Side-chain swaps in a nanobody against an Spx/MgsR family regulator

The target was an Spx/MgsR family RNA polymerase-binding regulatory protein from Gammaproteobacteria, possibly a single domain of it, and the binder was a 126-residue nanobody. All structures were modelled, and every effect came from comparing those predicted interfaces rather than from measurement.

Target sequence: MLLVYGISNCDTVAAARQWLQERGIAHEFHDLRKEHVDAHTIERWLEELGRERLINKSSATWRTLDRTQREQVDQGNPVPVILANPTLIRRPVLVGDDLLHSGFSKADYENLFPRT

Starting nanobody: EVQLLESGGGLVQAGDSLRLSCAASGRTFSIYAMGWFRQAPGKEREFVAAIRVVKGTTYYADSVKGRFTISRDNAKNTVYLQMNSLKPEDTAIYYCAANVAANLGGKFEPDRGWYWGQGTQVTVSS

Folding the sequences together gives this model.
């Protein structure tokens, strides 16, 4: 089962889900604001995707963080800041069998889900 | 879109060394693995080596273990394949490859959604 983590009013997440639906790729949606993704899951994503690629420093949320929070993300343990500010996550996050991917582009999804 | 540019191929004699380079450009932010496949005449494209971008873990086909080394430039989207103790059976077109899935489970089959370079010829004469 493919799982899509995101935020329901995010245009990029909506585009990704529409792309998947148009190709008949079933998925379950998990809203990062409505369900607390546990710290273990965030730690796993940080390990596999990397801090720089998982955390969207171009987001409005990043710009609203204070100096202490930004230092914690850059130099310390980012998990508590991410849990409190899930819009820091570069969305959507795809999770499936042998699949973990953050963000959306049509080219990347064409590669992730090739037509046979 | 990701573009891959290989260099370093050529004609060498058995026992020689050769170093391949591959530079990624375009939408490189989403690349999680880079590596090399090869295709000899009349054969299917086969896995040679890969490196995971974030974790740095390396993988090798059994036929090249101990002879080939894959590495990545610290800050670059560039990978290298150092090929030592080359044999005539290493003769092939070598393709740089990139994947945007962070967790491939160690499965490096050619039909798993790779971006491909154009290839560089390596010829090892006896």
């Amino acid at each position: 089962m493919l799982l899509v983590y995101g935020i329901s009013n995010c245009d990029t997440v909506a585009a990704a889900r529409q792309w998947l639906q148009e190709r008949g790729i079933a998925h379950e949606f998990h809203d990062l604001r409505k369900e607390h993704v546990d710290a273990h899951t965030i730690e796993r994503w940080l390990e596999e995707l990397g801090r720089e690629r998982l955390i969207n420093k171009s987001s409005a949320t990043w710009r609203t963080l204070d100096r202490t929070q930004r230092e914690q993300v850059d130099q310390g343990n980012p998990v508590p800041v991410i849990l409190a500010n899930p819009t820091l996550i570069r969305r959507p996050v795809l999770v499936g069998d042998d699949l973990l991917h953050s963000g959306f582009s049509k080219a990347d999804y064409e590669n992730l889900f090739p037509r046979t | 879109e990701v573009q891959l540019l290989e260099s370093g191929g050529g004609l060498v004699q058995a026992g020689d060394s050769l170093r391949l380079s591959c530079a990624a450009s375009g939408r490189t932010f989403s690349i999680y693995a880079m590596g090399w496949f090869r295709q000899a005449p009349g054969k299917e494209r086969e896995f040679v080596a890969a490196i995971r971008v974030v974790k740095g873990t390396t993988y090798y086909a059994d036929s090249v273990k101990g002879r080939f080394t894959i590495s990545r430039d610290n800050a670059k989207n560039t990978v290298y394949l150092q090929m030592n103790s080359l044999k005539p059976e290493d003769t092939a077109i070598y393709y740089c490859a990139a994947n945007v899935a962070a967790n491939l489970g160690g499965k490096f089959e050619p039909d798993r959604g790779w971006y491909w370079g154009q290839g560089t010829q390596v010829t090892v004469s006896s």

Residues are numbered sequentially along each chain, not by an antibody scheme.

The starting design touched the target with all three binding loops. In CDR1, Arg27 and Ser30 engaged the target's helical Asp108, while Phe29, Ile31 and Tyr32 gathered around its Arg53. In CDR2, Arg52 and Lys55 formed salt bridges with an acidic helix bearing Glu47 and Glu48. CDR3 ran along the target's strand from Leu99 to His101, making backbone hydrogen bonds, and placed Tyr115 against the helix carrying Asp108 and Asn111. Each round was built on, and compared with, the best design so far, called the incumbent.

Round 1. The swap p.Ser30Tyr in CDR1 left predicted binding essentially unchanged. Serine had hydrogen-bonded to the target's Asp108, whereas tyrosine packed against Arg90, His101 and Ser102. An unfavorable approach between the nanobody's framework Arg72 and the target's Arg53 also disappeared. These gains may have roughly repaid the lost bond, and the starting design remained the incumbent.

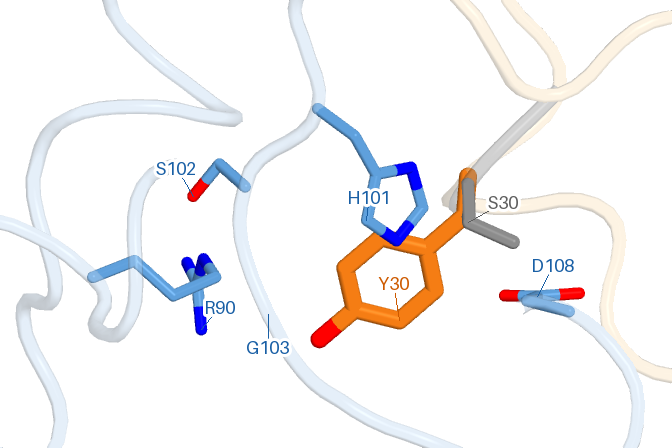
The p.Ser30Tyr swap, with the old side chain in gray, the new one in orange, and target residues including Arg90, His101 and Asp108 in blue. Here and below, any dashes link polar atoms that lie close in one sampled model; only those that persist from model to model count as bonds in the text.

Round 2. The pair p.Phe29Leu/p.Phe108Tyr was expected to enhance affinity. In CDR1, Leu29 kept the backbone hydrogen bond and packing that phenylalanine had made with the target's Arg53, but exchanged contact with Arg90 for contact with Glu52. A smaller, branched side chain may have sat more comfortably on that helix. The nanobody's residue 108, in CDR3, made no lasting target contact in either form, although an indirect contribution could not be excluded. Both swaps were carried forward.

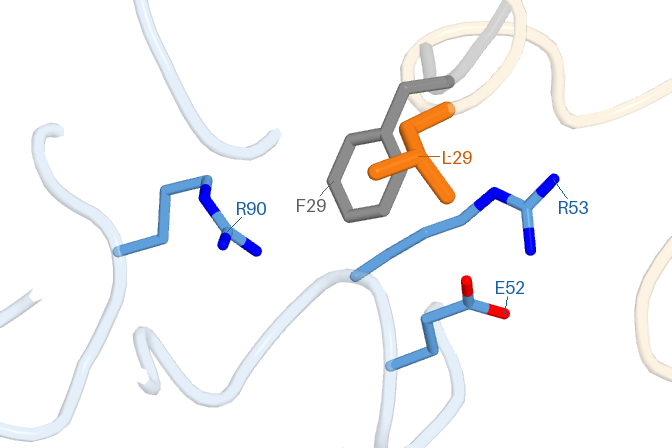
The p.Phe29Leu swap beside the target's Glu52, Arg53 and Arg90.

Round 3. With p.Val100Ile/p.Tyr115Leu, both in CDR3, predicted binding was weaker. Ile100 retained valine's backbone bond to the target's His101 but no longer packed on that residue. Tyr115 had lain against the target's Ala107, Asp108 and Asn111 and hydrogen-bonded to the first two, while leucine, lacking the ring and hydroxyl, touched only Asn111. Either loss could have mattered, and new packing of the nanobody's Leu104 on Glu48 did not compensate. The pair was dropped.

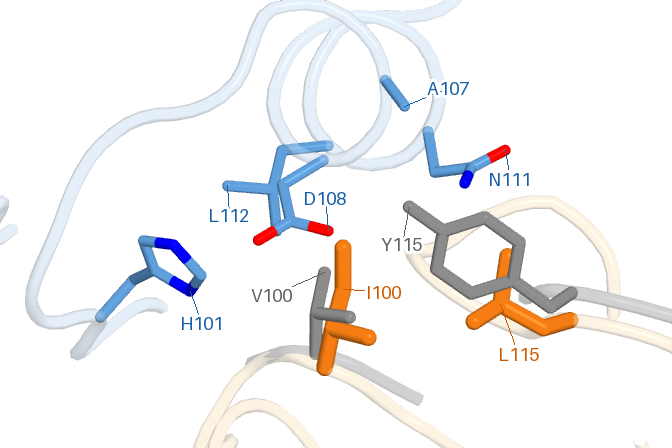
The p.Val100Ile/p.Tyr115Leu swaps with the target's His101, Ala107, Asp108, Asn111 and Leu112.

Round 4. Introducing p.Lys107Arg in CDR3 made no appreciable difference to predicted affinity. Lysine's salt bridge with the target's Asp98 gave way to packing and a hydrogen bond to that residue's backbone, and the nanobody's Arg27 stopped packing on Ser105. One way of holding this acidic loop seemed about as good as the other, so the incumbent stood.

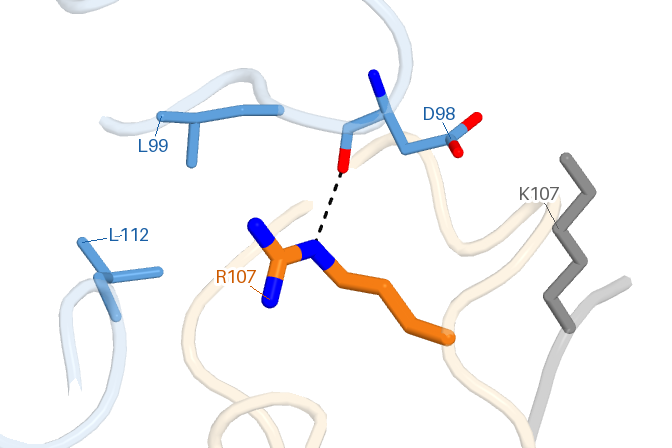
The p.Lys107Arg swap near the target's Asp98, Leu99 and Leu112.

Round 5. The CDR3 combination p.Ala102Glu/p.Gly113Ile was expected to reduce affinity sharply. No reliable binding arrangement emerged for this variant. In the incumbent, Ala102 had packed on the target's Glu48 and Leu100 and paired its backbone with Leu100, while Gly113 had done likewise with the backbone of Asn111. Larger side chains plausibly disrupted these close approaches, and glutamate also brought negative charge to an acidic patch. The two effects could not be separated, and neither swap was kept.

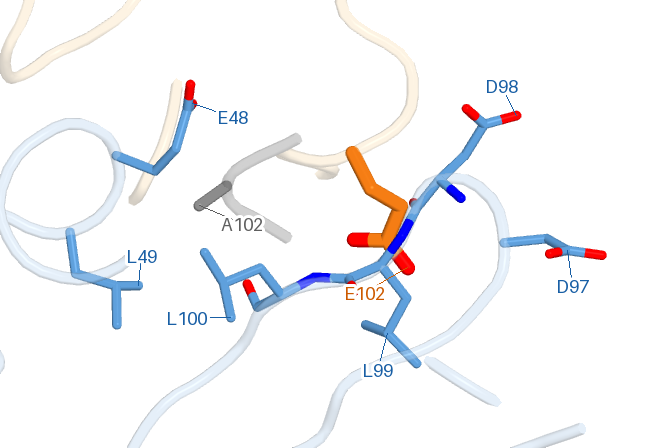
The p.Ala102Glu swap, laid onto the earlier design's pose, among the target's Glu48, Asp98 and Leu100.

Round 6. For p.Ser30Asp/p.Tyr32His in CDR1, predicted binding came out weaker. Asp30 gained a salt bridge with the target's Arg53, but replaced serine's bond to Asp108 with a clash of like charges. His32 packed on Leu49 and Arg53, as tyrosine had. The nanobody's Leu29 and Ile31 lost their backbone bonds to Arg53, and its Arg27 came near that same positive charge. The loop appeared to have shifted at a cost greater than the new contacts could repay, and the incumbent was retained.

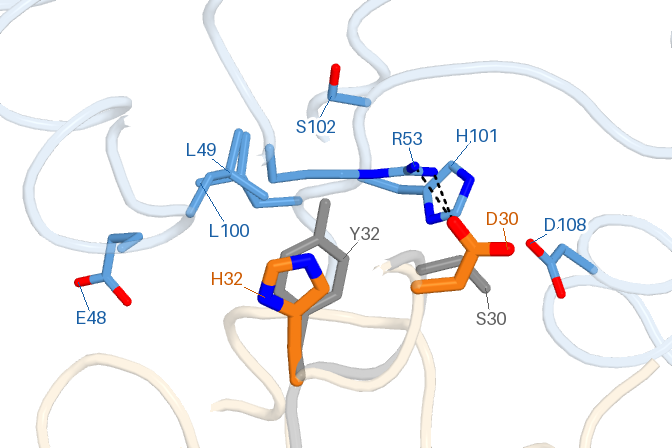
The p.Ser30Asp/p.Tyr32His swaps with the target's Leu49, Arg53 and Asp108.

Round 7. Next came p.Asn103Ser/p.Leu104Pro in CDR3, and predicted binding was stronger. Asn103 had only packed on the target's Asp98, whereas serine also hydrogen-bonded to its backbone. Leu104 had merely grazed Asp98, but proline rested on both Asp98 and Glu48. Further along the loop, Gly105 gained a backbone bond to Asp98, Trp114 gained one to Asn111, and Arg112 packed on the target's Leu112, although Lys107 gave up its salt bridge. Proline restricts backbone motion and, with the compact serine, may have settled the loop into a better-fitting shape. Neither swap was tested alone, and both entered the incumbent.

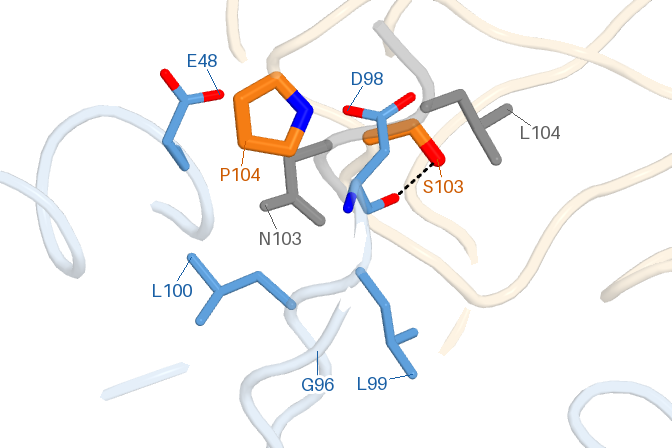
The p.Asn103Ser/p.Leu104Pro swaps beside the target's Glu48, Asp98 and Leu100.

Round 8. On its own, p.Val54Gln in CDR2 was expected to reduce affinity. Both residues packed on the target's Leu49 and Gly50, so the contacts offered no direct explanation. A compact hydrophobic side chain may have suited this spot better than a flexible amide that found no hydrogen-bond partner on the target. Valine stayed.

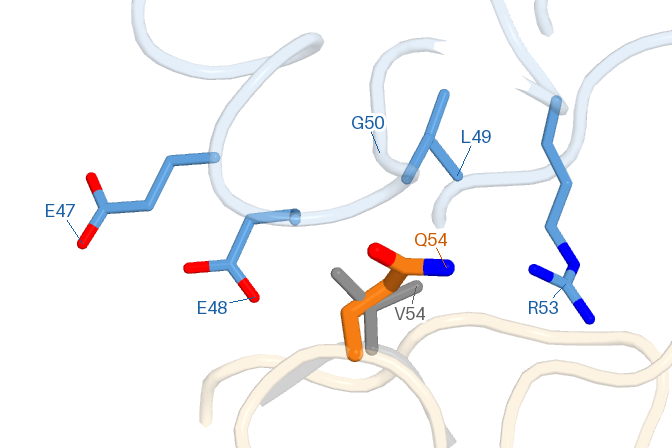
The p.Val54Gln swap against the target's Glu48, Leu49 and Gly50.

Round 9. After p.Val100Ser/p.Arg112Leu in CDR3, predicted binding was much weaker. Ser100 kept the backbone bond to the target's His101 and added a bond to Asp108, but lost valine's packing on both. Arg112 had hydrogen-bonded to the backbone of the target's Asp97 and Asp98, which leucine's side chain cannot do, and the replacement only brushed Asn111. Lost packing, a lost polar anchor or both probably accounted for the decline. The variant was discarded.

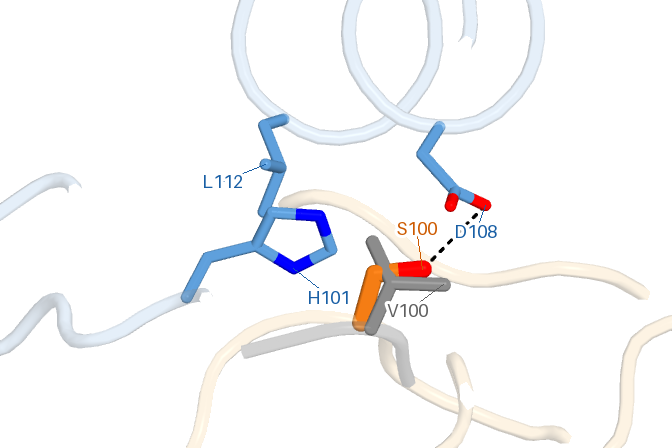
The p.Val100Ser swap with the target's His101, Asp108 and Leu112.

Round 10. The single CDR3 swap p.Trp114Ile was expected to reduce affinity severely. The variant could not be placed on the target with confidence. Tryptophan's only steady contact had been a backbone hydrogen bond to the target's Asn111, which isoleucine could in principle also make. The large ring may therefore have supported the loop's shape, something the contacts alone did not show. Trp114 was retained.

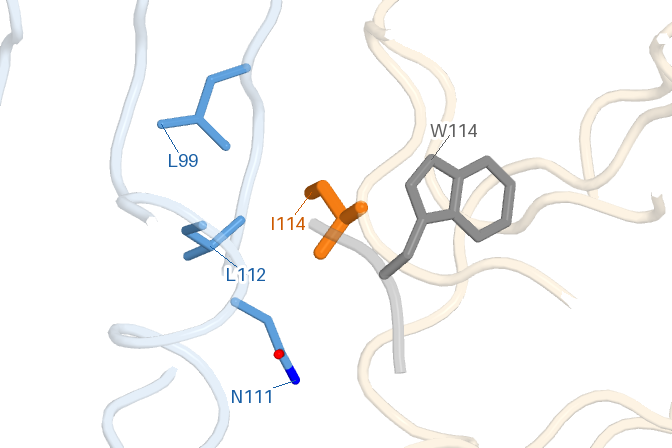
The p.Trp114Ile swap near the target's Leu99, Asn111 and Leu112.

Round 11. With p.Ala102Lys in CDR3, predicted binding was far weaker. As in round 5, no dependable pose was found, but this time residue 102 alone had changed. A positive charge might have seemed a good match for the target's nearby Glu48 and Asp98. The result suggested that space mattered more, with alanine small enough to let the backbone pair with the target's Leu100. The incumbent kept its alanine.

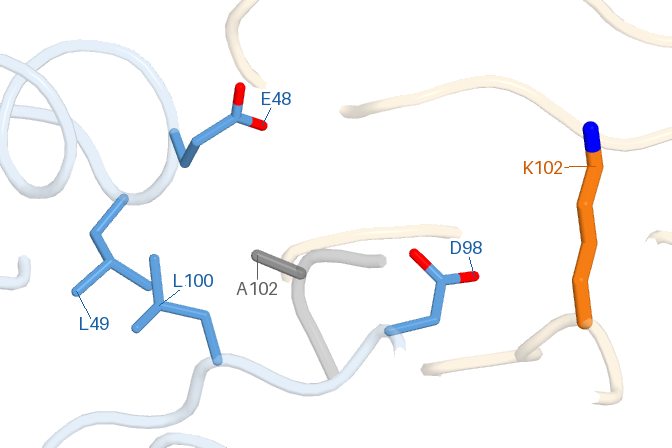
The p.Ala102Lys swap, laid onto the earlier design's pose, among the target's Glu48, Leu49, Asp98 and Leu100.

Round 12. The CDR1 pair p.Arg27Lys/p.Ile31Trp gave weaker predicted binding. Lys27 preserved the salt bridge with the target's Asp108 but lost arginine's hydrogen bond and packing with Ser105. Trp31 made no stable contact, forfeiting isoleucine's backbone bond to Arg53. The nanobody's Leu29 also lost its bond to Arg53, and Ser30 switched from Asp108 to Glu52. This suggested a displaced loop, though either swap could have been responsible. Both were set aside.

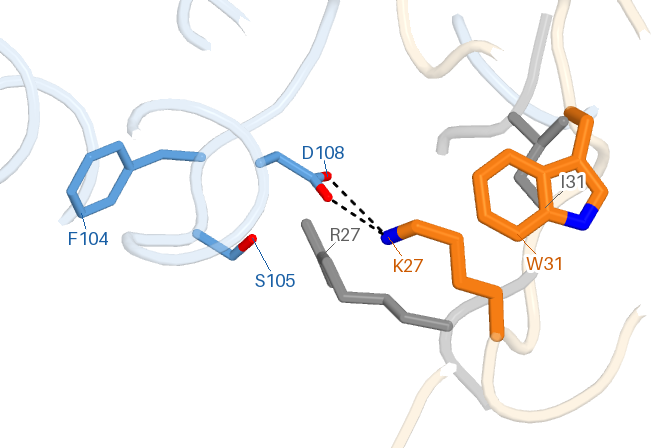
The p.Arg27Lys/p.Ile31Trp swaps with the target's Phe104, Ser105 and Asp108.

Round 13. The swap p.Pro110Ser in CDR3 was expected to enhance affinity. Neither residue made a persistent contact with the target, and no contacts changed elsewhere, leaving the gain unexplained by the interface. Releasing proline's constraint may have eased the loop just ahead of the stretch from Arg112 to Tyr115. This variant became the incumbent.

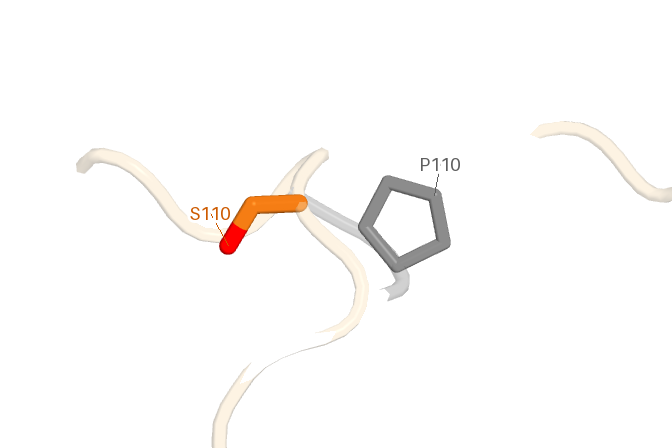
The p.Pro110Ser swap, with no target residue close enough to be drawn.

Round 14. When p.Val53Asn was made in CDR2, predicted binding became much weaker. Valine had scarcely touched the target's Arg53, while asparagine hydrogen-bonded to the backbone of Leu49. Meanwhile CDR1 rearranged: Leu29 lost its bond to Arg53 and its packing on Glu52, and Ser30 and Ile31 contacted Glu52 instead. Valine may have helped position the neighboring loop, a role that the new bond could not replace. The swap was rejected.

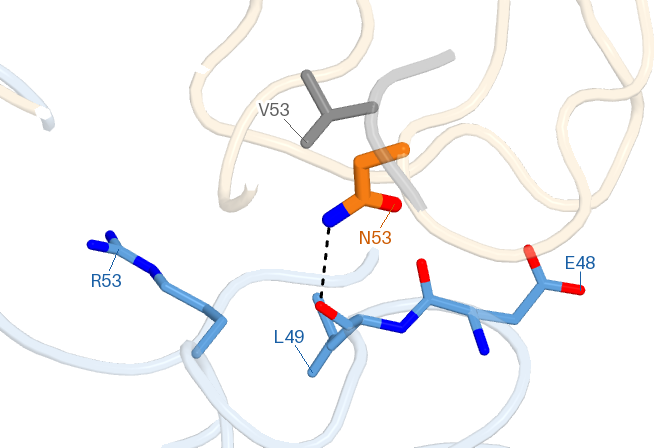
The p.Val53Asn swap beside the target's Glu48, Leu49 and Arg53.

Round 15. The CDR1 swap p.Ser30Gly was expected to reduce affinity. Glycine could not make serine's bond to the target's Asp108 and only skimmed Arg53. The nanobody's Tyr32 gained a bond to Arg53, but Leu29 and Ile31 lost theirs. Unlike tyrosine in round 1, glycine offered no packing in return, and its flexibility may have loosened the loop. Ser30 remained.

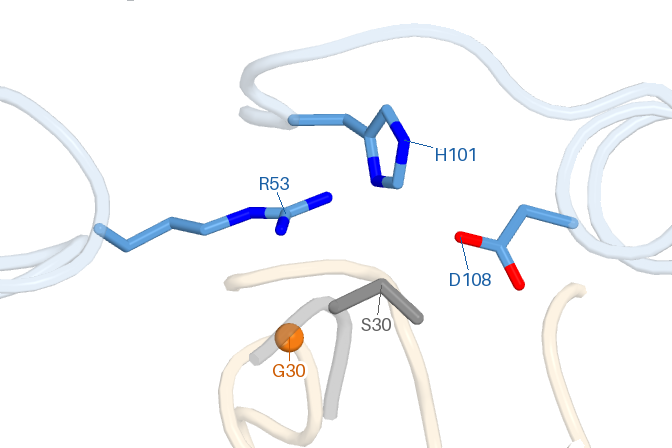
The p.Ser30Gly swap with the target's Arg53, His101 and Asp108.

The best design overall was the one from round 13, carrying p.Phe29Leu/p.Asn103Ser/p.Leu104Pro/p.Phe108Tyr/p.Pro110Ser. Its interface was modelled with confidence, and its predicted binding was far stronger than that of the starting design.

Final nanobody: EVQLLESGGGLVQAGDSLRLSCAASGRTLSIYAMGWFRQAPGKEREFVAAIRVVKGTTYYADSVKGRFTISRDNAKNTVYLQMNSLKPEDTAIYYCAANVAASPGGKYESDRGWYWGQGTQVTVSS

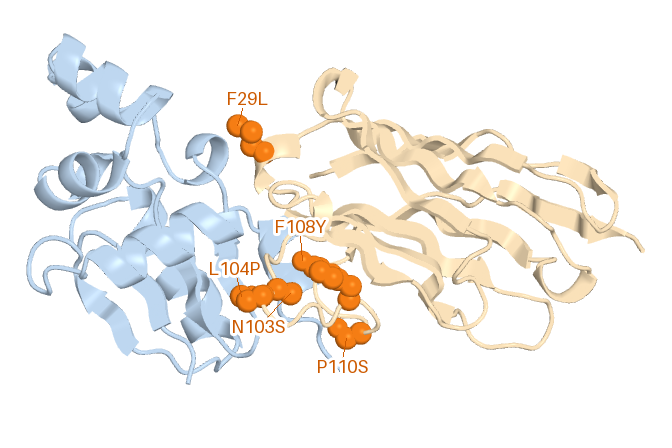
The whole final complex, with the target in pale blue, the nanobody in pale orange, and the side chains that differ from the start as orange spheres.

Against this target, the predictions favored a CDR3 lying close along the Asp98 loop, the adjoining strand and the Asn111 helix. That meant a small Ala102, serine and proline together at 103 and 104, a nonproline Ser110 and a bulky Trp114. Hydrophobic Val100, backbone-sized Gly113 and the hydrogen-bonding Arg112 and Tyr115 also appeared worth keeping, though they were changed only in pairs.

In CDR1, the predictions favored backbone bonds from Leu29 and Ile31 to the target's Arg53, with Arg27 reaching Asp108 and either serine or tyrosine at position 30. In CDR2 they favored compact, nonpolar valines at 53 and 54. The basic Arg52 and Lys55 paired with the target's acidic helix but were never varied. The changes to avoid were long charged side chains at 102, amides at 53 or 54, loss of the ring at 114, glycine at 30 and probably aspartate there too. A new hydrogen bond or salt bridge did not improve predicted binding when it came at the cost of CDR1's hold on the target's Arg53.